Designing a nanobody against an actinomycete response regulator

The surface this nanobody covers combines the face of a helix with two loop stretches, one leading into that helix and the other forming the C-terminal tail. Leucines and isoleucines lie there among acidic and basic side chains. The target is a two-component system response regulator from Actinomycetes, possibly a single domain of it.

Target sequence: MLSPAVATRLMGQVRAPAREELSQREIEVLTLVARGGTNEDAAAKLFISEATVKTHLLHAYAKRGVNDRAAAVALALRRGLIELD

Starting nanobody: EVQLVESGGGLVQPGGSLRLSCTASGMINGLQIWGWYRQAPGNQRELAATIRPLDRTTYADSVKGRFTISRDKNTVYLQMNSLKPEDTAVYYCHLYIKRFGEPPENYWGQGTQVTVSS

The predicted pose of the binder on its target:
């Protein structure tokens, strides 16, 4: 039988879609963008299309509840989700 | 909970090679920084190599050019070539994970002995 504390943790895990972590590819794209790279630069570095880079950025925005590139980069840096160096 | 399991240590002659492996079980989503540390008897644990996103690597001066860190999914490797007696140590796998809204997590393996002796 689950304790109330354990049941609360399990329900919190189920109810936390806003806590979905950035994928490794999203981290890579955000890192390249944070360093001043364009979508074209990131696409070239990662050997993917610019459309795919945009898709990764849009998914990252959705996961973190931000609306644009600058907000996503700022949040990720402030919260330690990416590194400049 | 994340657990790290190392393998690949052993006894080898000077000039020889070994490849260490470390596999993480559990959920490792988030920013990941993997490392190999080593500790010789009587010494403090010291960094040998790290690998960061975009496969950015760093190496201690004492191993640069001889050791190569690499990663595939949940496993990190340390290829150790041209081994010397001074490489004798217990080698530990380390994983740093940073998740949104959580404090940083640090995980260590149990260690695997590497002995370089003639």

Every structure and every effect on binding described here is computed, not measured. Residues are numbered sequentially along each chain, without an antibody numbering scheme.

At the start, the binder's CDR1 loop meets target E21, Q24, L81 and E83. CDR2 lies along the target helix from I27 to R35 and reaches the tail, while CDR3 sits near target E21, R64 and L81. Each trial makes one or more replacements in the binder and is compared with the running best, initially the starting design.

Trial 1 makes the replacement L54W in CDR2, where leucine rests against target E28, T31 and L32. Predicted affinity decreases sharply. The variant cannot be placed reliably on the target, so its contacts are unknown, but an indole ring may be too bulky for this helix face.

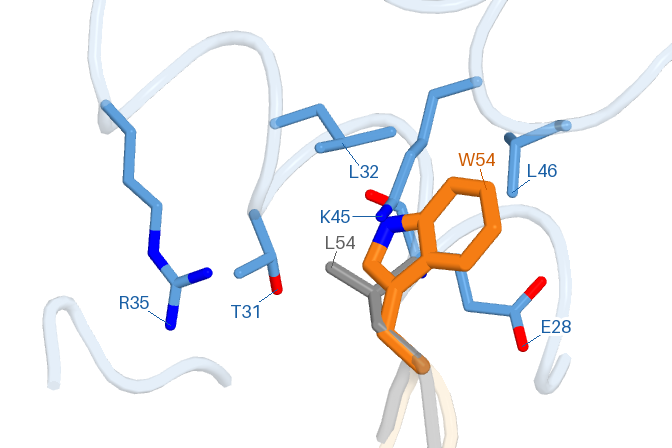
L54W is overlaid on the earlier pose, with the old side chain in gray, the new one in orange, and target residues including E28, T31 and L32 in blue. These views use one predicted model apiece and draw its polar contacts as dashes; the discussion ignores those that don't recur across predictions.

Trial 2 combines L31Y and Q32Y in CDR1. The leucine lies against target L81 and E83, and the glutamine only grazes target Q24. The variant is far inferior by the score. Binder Y31 adds contact with target I82 and a hydrogen bond to E83, and Y32 settles against target Q24. These added contacts do not explain the loss.

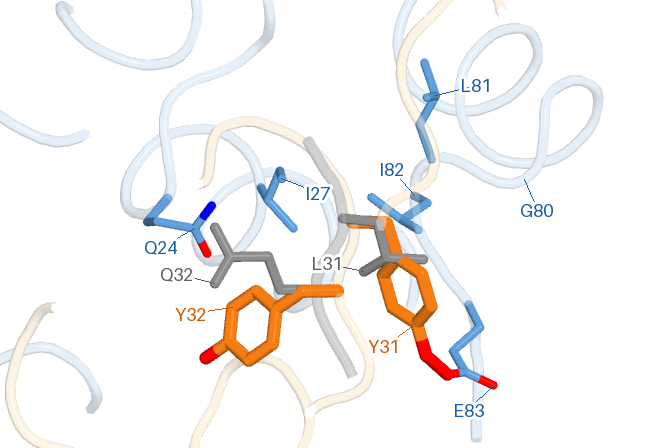
L31Y and Q32Y are shown with target Q24, L81, I82 and E83.

Trial 3 pairs Q32H, at the edge of target Q24, with L54M, where leucine meets target E28, T31 and L32. Computed binding goes down steeply. No dependable bound arrangement emerges. Flexible methionine may fit the helix less firmly, but the histidine could equally be responsible.

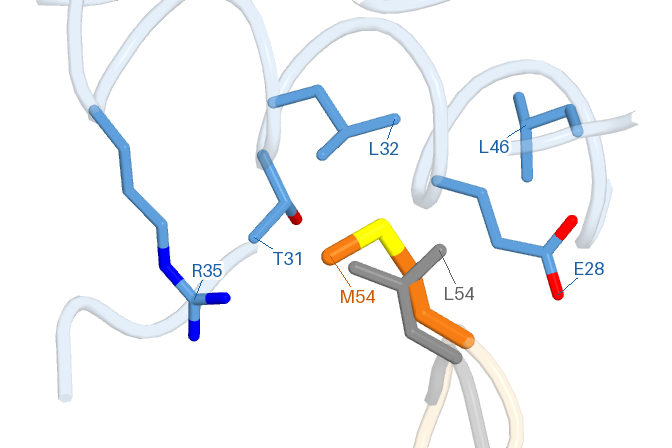
L54M is shown beside target E28, T31 and L32.

Trial 4 makes L54I at that same helix contact and F100Y in CDR3. The phenylalanine touches target R64, L75, R79 and L81, and its backbone hydrogen-bonds to E21. The modelled interface improves, and both replacements enter the running best. Binder I54 keeps the helix contacts and also reaches target K45, while Y100 retains the phenylalanine's partners except R79. Isoleucine's branching may fit the helix better, or tyrosine's hydroxyl may suit its partly polar surroundings; the trial cannot separate the two.

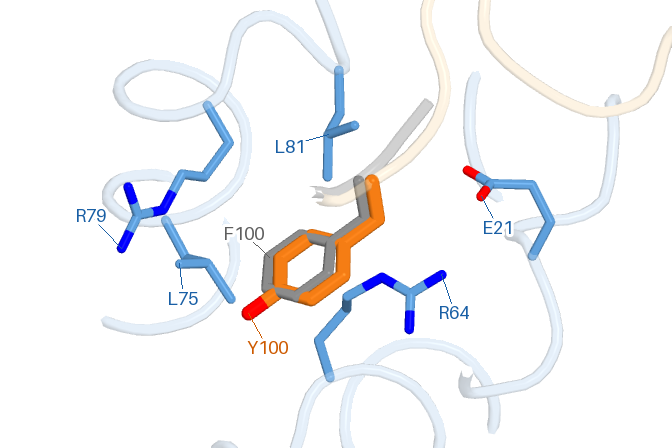
F100Y is shown among target E21, R64, L75, R79 and L81.

Trial 5 tests R52K in CDR2, where arginine forms a salt bridge with target E83. Predicted affinity increases, so K52 is carried forward with I54 and Y100. Lysine lies against target E83 and D85 without that salt bridge. Nearby, binder L31 shifts from target E83 to I82, binder I33 meets E83, and binder R56 gains a hydrogen bond to the E83 backbone. Binder I54 loses target K45, and R56 leaves D85. The smaller cation plausibly lets its neighbours settle better around the tail.

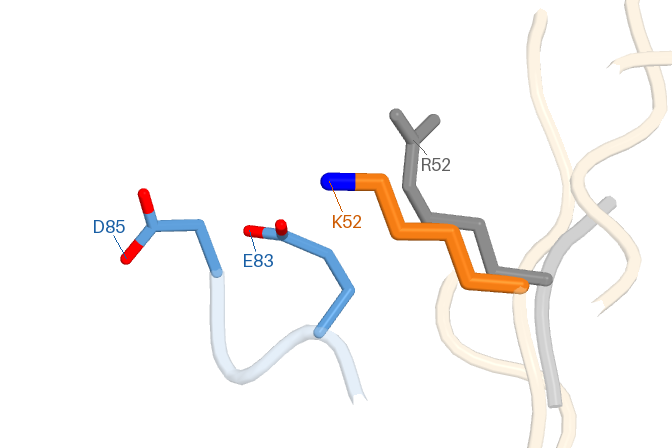
R52K is shown with target E83 and D85.

Trial 6 introduces L31I and I54V. Binder L31 now touches target L81 and I82, while I54 covers target E28, T31 and L32. The modelled interface deteriorates severely, and no reliable pose is found. Altered branching at 31 or a shorter side chain at 54 could loosen the nonpolar packing.

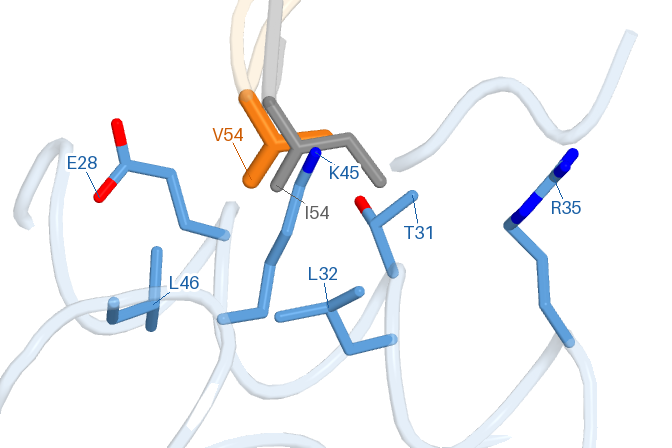
I54V is overlaid on the earlier pose near target E28, T31 and L32.

Trial 7 combines N29T, whose asparagine touches target E21, with L31W, whose leucine meets target L81 and I82. By the score, this design is far inferior. Threonine keeps the E21 contact and tryptophan adds target I27 and E83, but binder I33, K52 and R56 each lose a tail interaction. The large ring may crowd its neighbours, though its effect is not isolated.

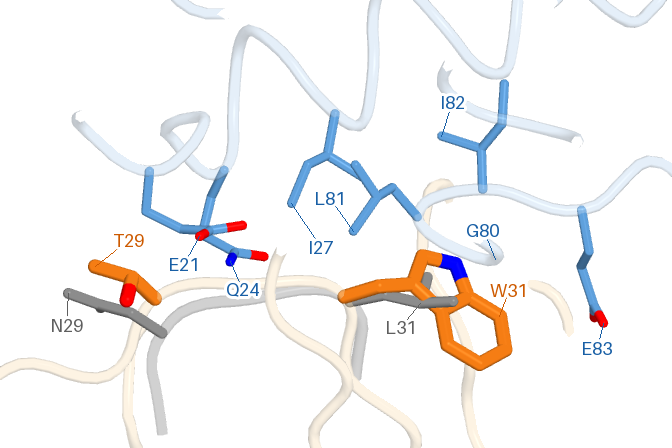
N29T and L31W are shown with target E21, I27, L81, I82 and E83.

Trial 8 makes I33L and R56K. In CDR1, the isoleucine contacts target E83. In CDR2, the arginine rests on target L84 and hydrogen-bonds to the backbone of E83 and L84, despite the nearby positive charge of target R35. Computed binding goes down a long way. L33 and K56 merely brush target E83 and D85, respectively, and binder K52 loses both its tail contacts. A looser hold on the tail is the likely cause.

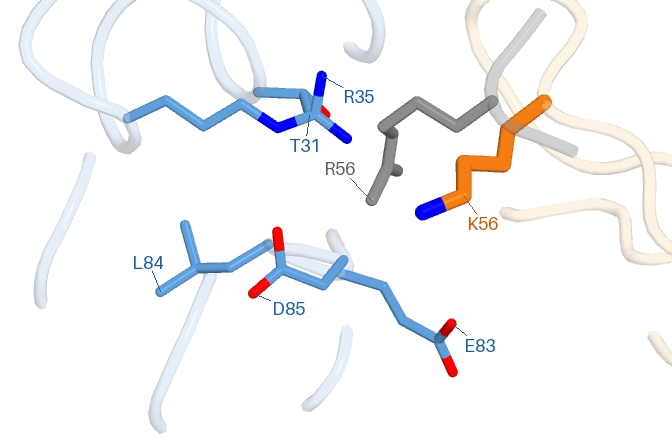
R56K is shown near target R35, E83, L84 and D85.

Trial 9 joins R56H, at the arginine that bonds to the tail backbone, with Y100S, where tyrosine lies against target R64 and L81. There is a large decrease in predicted affinity. Histidine finds no lasting partner, and binder I33 and K52 lose their tail contacts. Serine keeps target L81 and the backbone bond to E21 but loses R64. Either site could contribute to the loss.

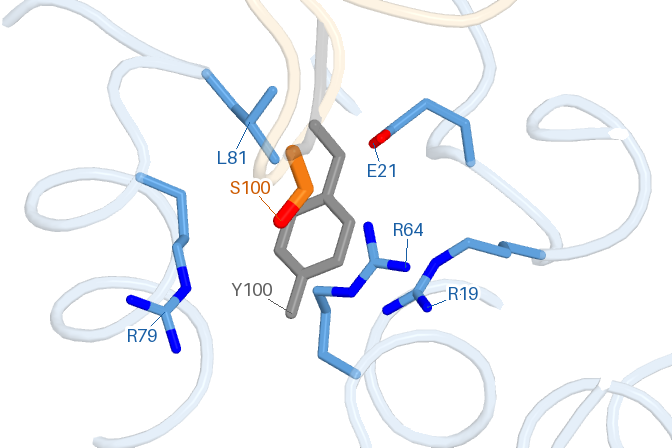
Y100S is shown with target E21, R64 and L81.

Trial 10 tests G30D in CDR1, where the glycine backbone hydrogen-bonds to target Q24. The result is much inferior by the score. Aspartate keeps that bond, adds hydrogen bonds to the target L22 backbone and forms a salt bridge with target R64. However, it also brings negative charge close to target E21, and binder K52 leaves the tail. Repulsion, or the loss of glycine's backbone freedom, may outweigh the new bonds.

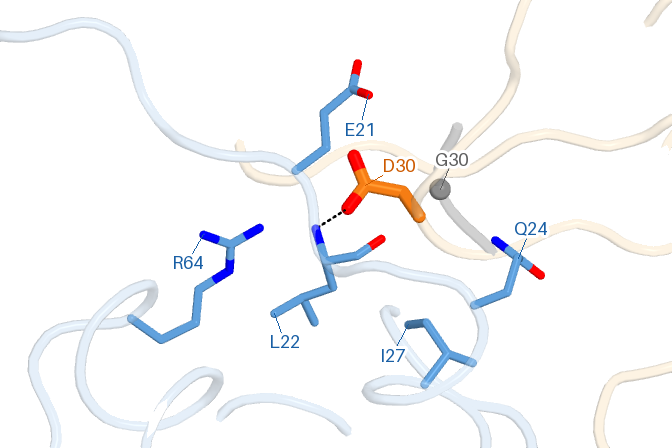
G30D is shown with target E21, L22, Q24 and R64.

Trial 11 makes Y100E, exchanging the ring against target R64 and L81 for an acid. Computed binding goes down sharply. Glutamate keeps these contacts and forms salt bridges with target R64 and R79, while binder I33 loses target E83. Removing water from a carboxylate is costly, and the salt bridges may not repay both that cost and the loss of the ring.

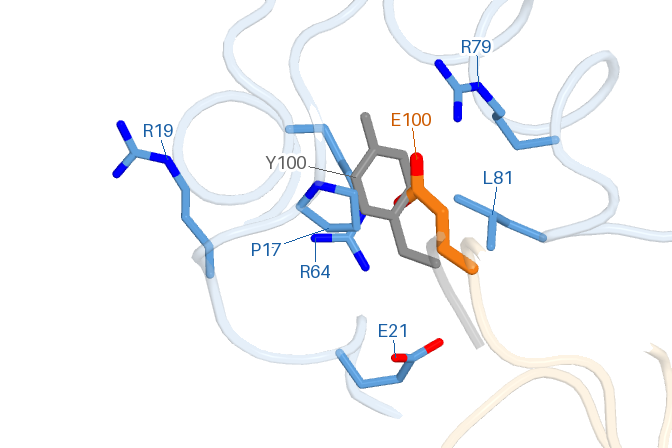
Y100E is shown among target E21, R64, R79 and L81.

Trial 12 puts a nonpolar side chain, Y100L, at the same contact with target R64 and L81. Predicted affinity decreases greatly. Leucine keeps the tyrosine's partners, although binder R99 loses target E21. The contacts explain little, but a flat ring may lie against an arginine better than a branched aliphatic group does.

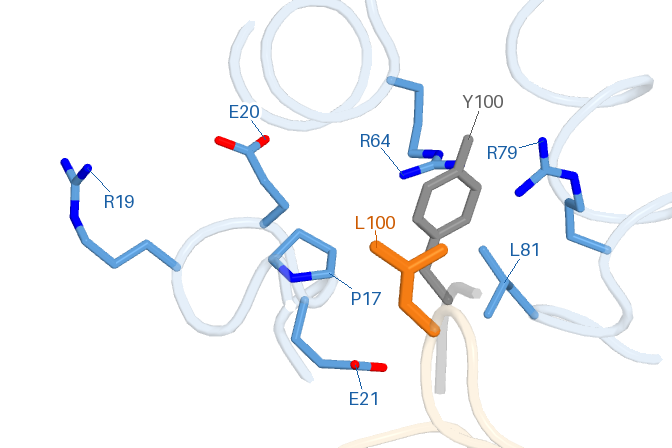
Y100L is shown with target E21, R64, R79 and L81.

Trial 13 tests R56K alone, replacing the arginine bonded to the backbone of target E83 and L84. The modelled interface deteriorates. Lysine touches target D85 without making those bonds, and binder I33 and K52 lose their tail contacts. Arginine's branched set of hydrogen-bond donors therefore seems to matter beyond its charge. The loss is smaller than in trial 8, suggesting that I33L does additional harm there.

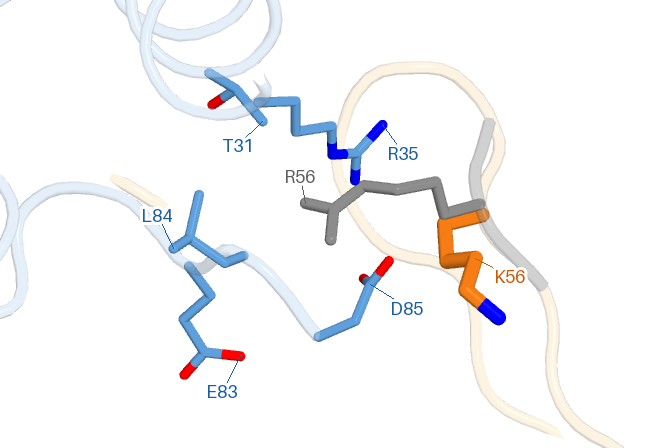
R56K is shown beside target E83, L84 and D85.

Trial 14 combines L31G, at the contact with target L81 and I82, with R99K in CDR3, where arginine touches target E21. The pair is far inferior by the score. Lysine still meets E21, but glycine only skims target I27 and L81, and binder G30 loses its bond to target Q24. Lost nonpolar packing is a plausible reason, though R99K may share the responsibility.

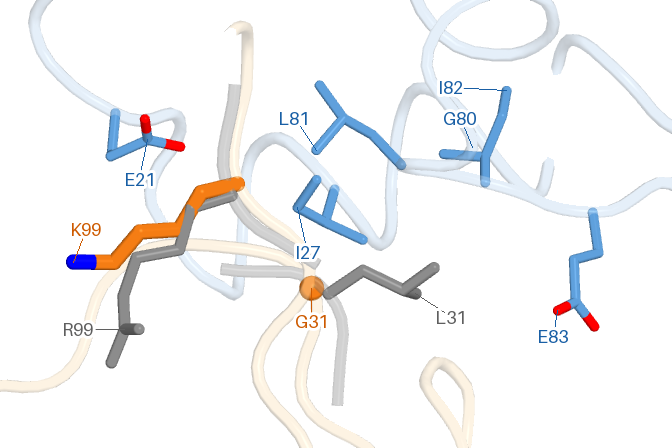
L31G and R99K are shown with target E21, I27, L81 and I82.

Trial 15 makes Q32V, where glutamine lightly contacts target Q24, and Y100G, where tyrosine rests on target R64 and L81. Computed binding goes down. Glycine retains only the backbone bond to target E21. Valine presses against Q24, and binder I28 and G30 form new backbone hydrogen bonds to target Q24 and L22, respectively. This rearrangement may partly offset the missing ring, since the loss is milder than with glutamate or leucine at 100.

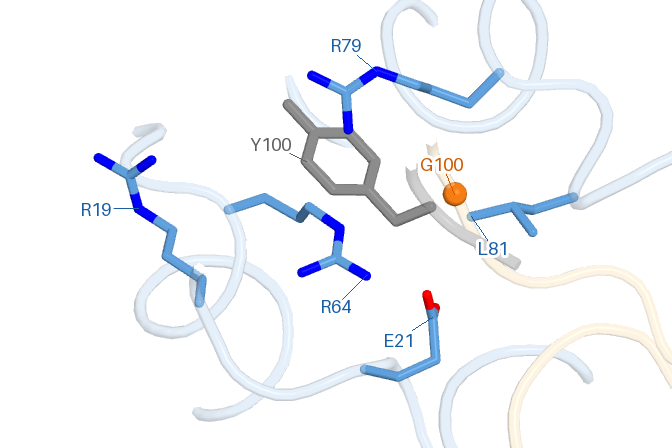
Y100G is shown near target E21, R64 and L81.

Trial 16 enlarges the ring beside target R64 and L81 with Y100W. Predicted affinity decreases, though less than with Y100E or Y100L. Tryptophan keeps the existing contacts and adds target L75 and R79. Aromatic character seems useful here, but the contacts do not show why tyrosine is preferred.

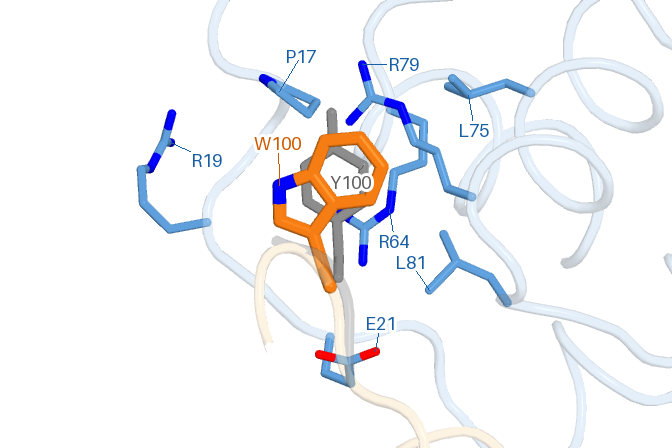
Y100W is shown among target R64, L75, R79 and L81.

Trial 17 shortens two side chains with Q32N, on the fringe of target Q24, and I54V, against target E28, T31 and L32. By the score, the variant is inferior. Asparagine remains peripheral, and valine keeps the helix contacts and adds target K45. Binder I33, K52 and R56 all lose interactions with target E83, so the cost may arise indirectly at the tail.

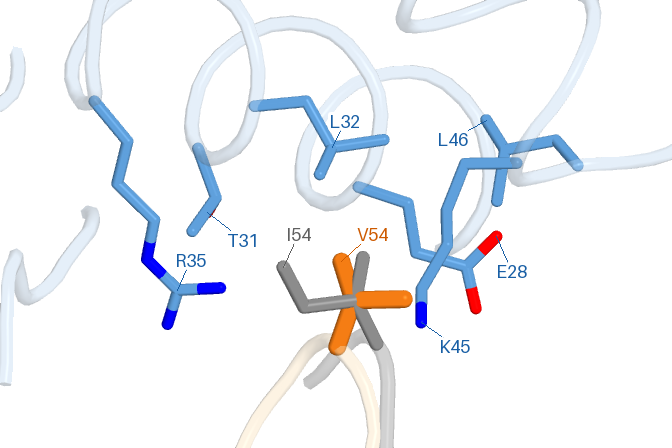
I54V is shown with target E28, T31, L32 and K45.

Trial 18 makes R56W, removing the charge near target R35 at the position that bonds to the backbone of target E83 and L84. Computed binding goes down. Tryptophan instead hydrogen-bonds to target D85, and binder K52 forms a salt bridge with D85 while leaving E83. These interactions apparently do not make up for arginine's hold on the backbone.

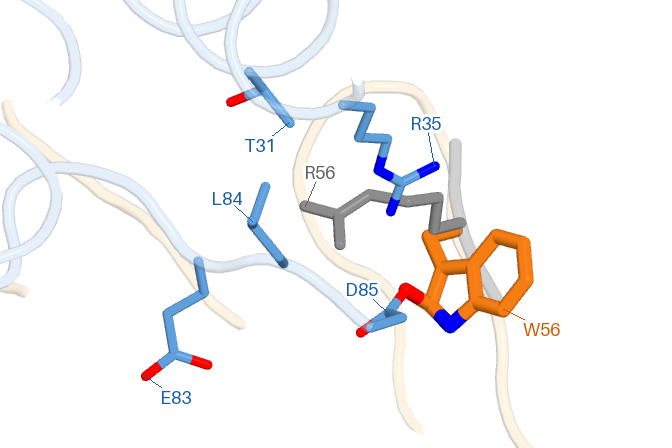
R56W is shown with target R35, E83, L84 and D85.

Trial 19 pairs L31I, where leucine meets target L81 and I82, with I33N, where isoleucine meets target E83. The modelled interface deteriorates greatly, leaving no trustworthy pose to inspect. Changed branching and added polarity may both disturb packing on the tail. Trial 6 also contains L31I and also loses its pose, but neither trial tests that replacement alone.

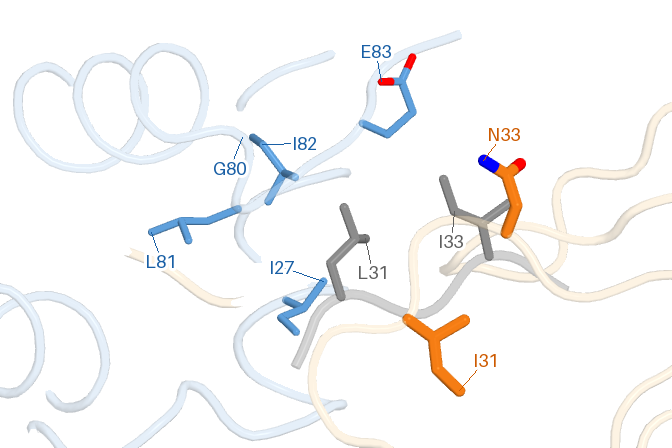
L31I and I33N are overlaid on the earlier pose near target L81, I82 and E83.

The overall best is the design from trial 5, carrying R52K, L54I and F100Y. It is far superior to the start by the score, and its interface is predicted with confidence.

Final nanobody: EVQLVESGGGLVQPGGSLRLSCTASGMINGLQIWGWYRQAPGNQRELAATIKPIDRTTYADSVKGRFTISRDKNTVYLQMNSLKPEDTAVYYCHLYIKRYGEPPENYWGQGTQVTVSS

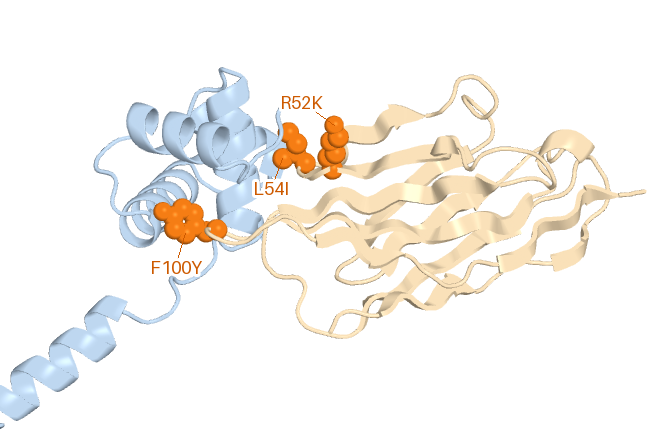
The whole complex is shown with the target in pale blue, the binder in pale orange, and the R52K, L54I and F100Y side chains as orange spheres.

The predictions favor a binder that holds the target's tail with several cooperating residues: leucine at 31 against target L81 and I82, isoleucine at 33 against E83, lysine at 52 beside E83 and D85, and arginine at 56 bonded to the backbone of E83 and L84. On the helix, they favor a medium-sized branched side chain at binder 54, with isoleucine in the best design. At binder 100 they favor tyrosine against target R64 and L81, with its backbone bonded to E21, and at binder 30 they prefer glycine to aspartate.

The same predictions argue against tryptophan at 54, acids at 30 or 100, and giving up the arginine at 56. Large rings or glycine at 31 also look unfavorable, although that evidence comes from paired replacements. Extra contacts and salt bridges do not in themselves raise predicted affinity for this target, particularly when they come at the expense of the hold on its tail.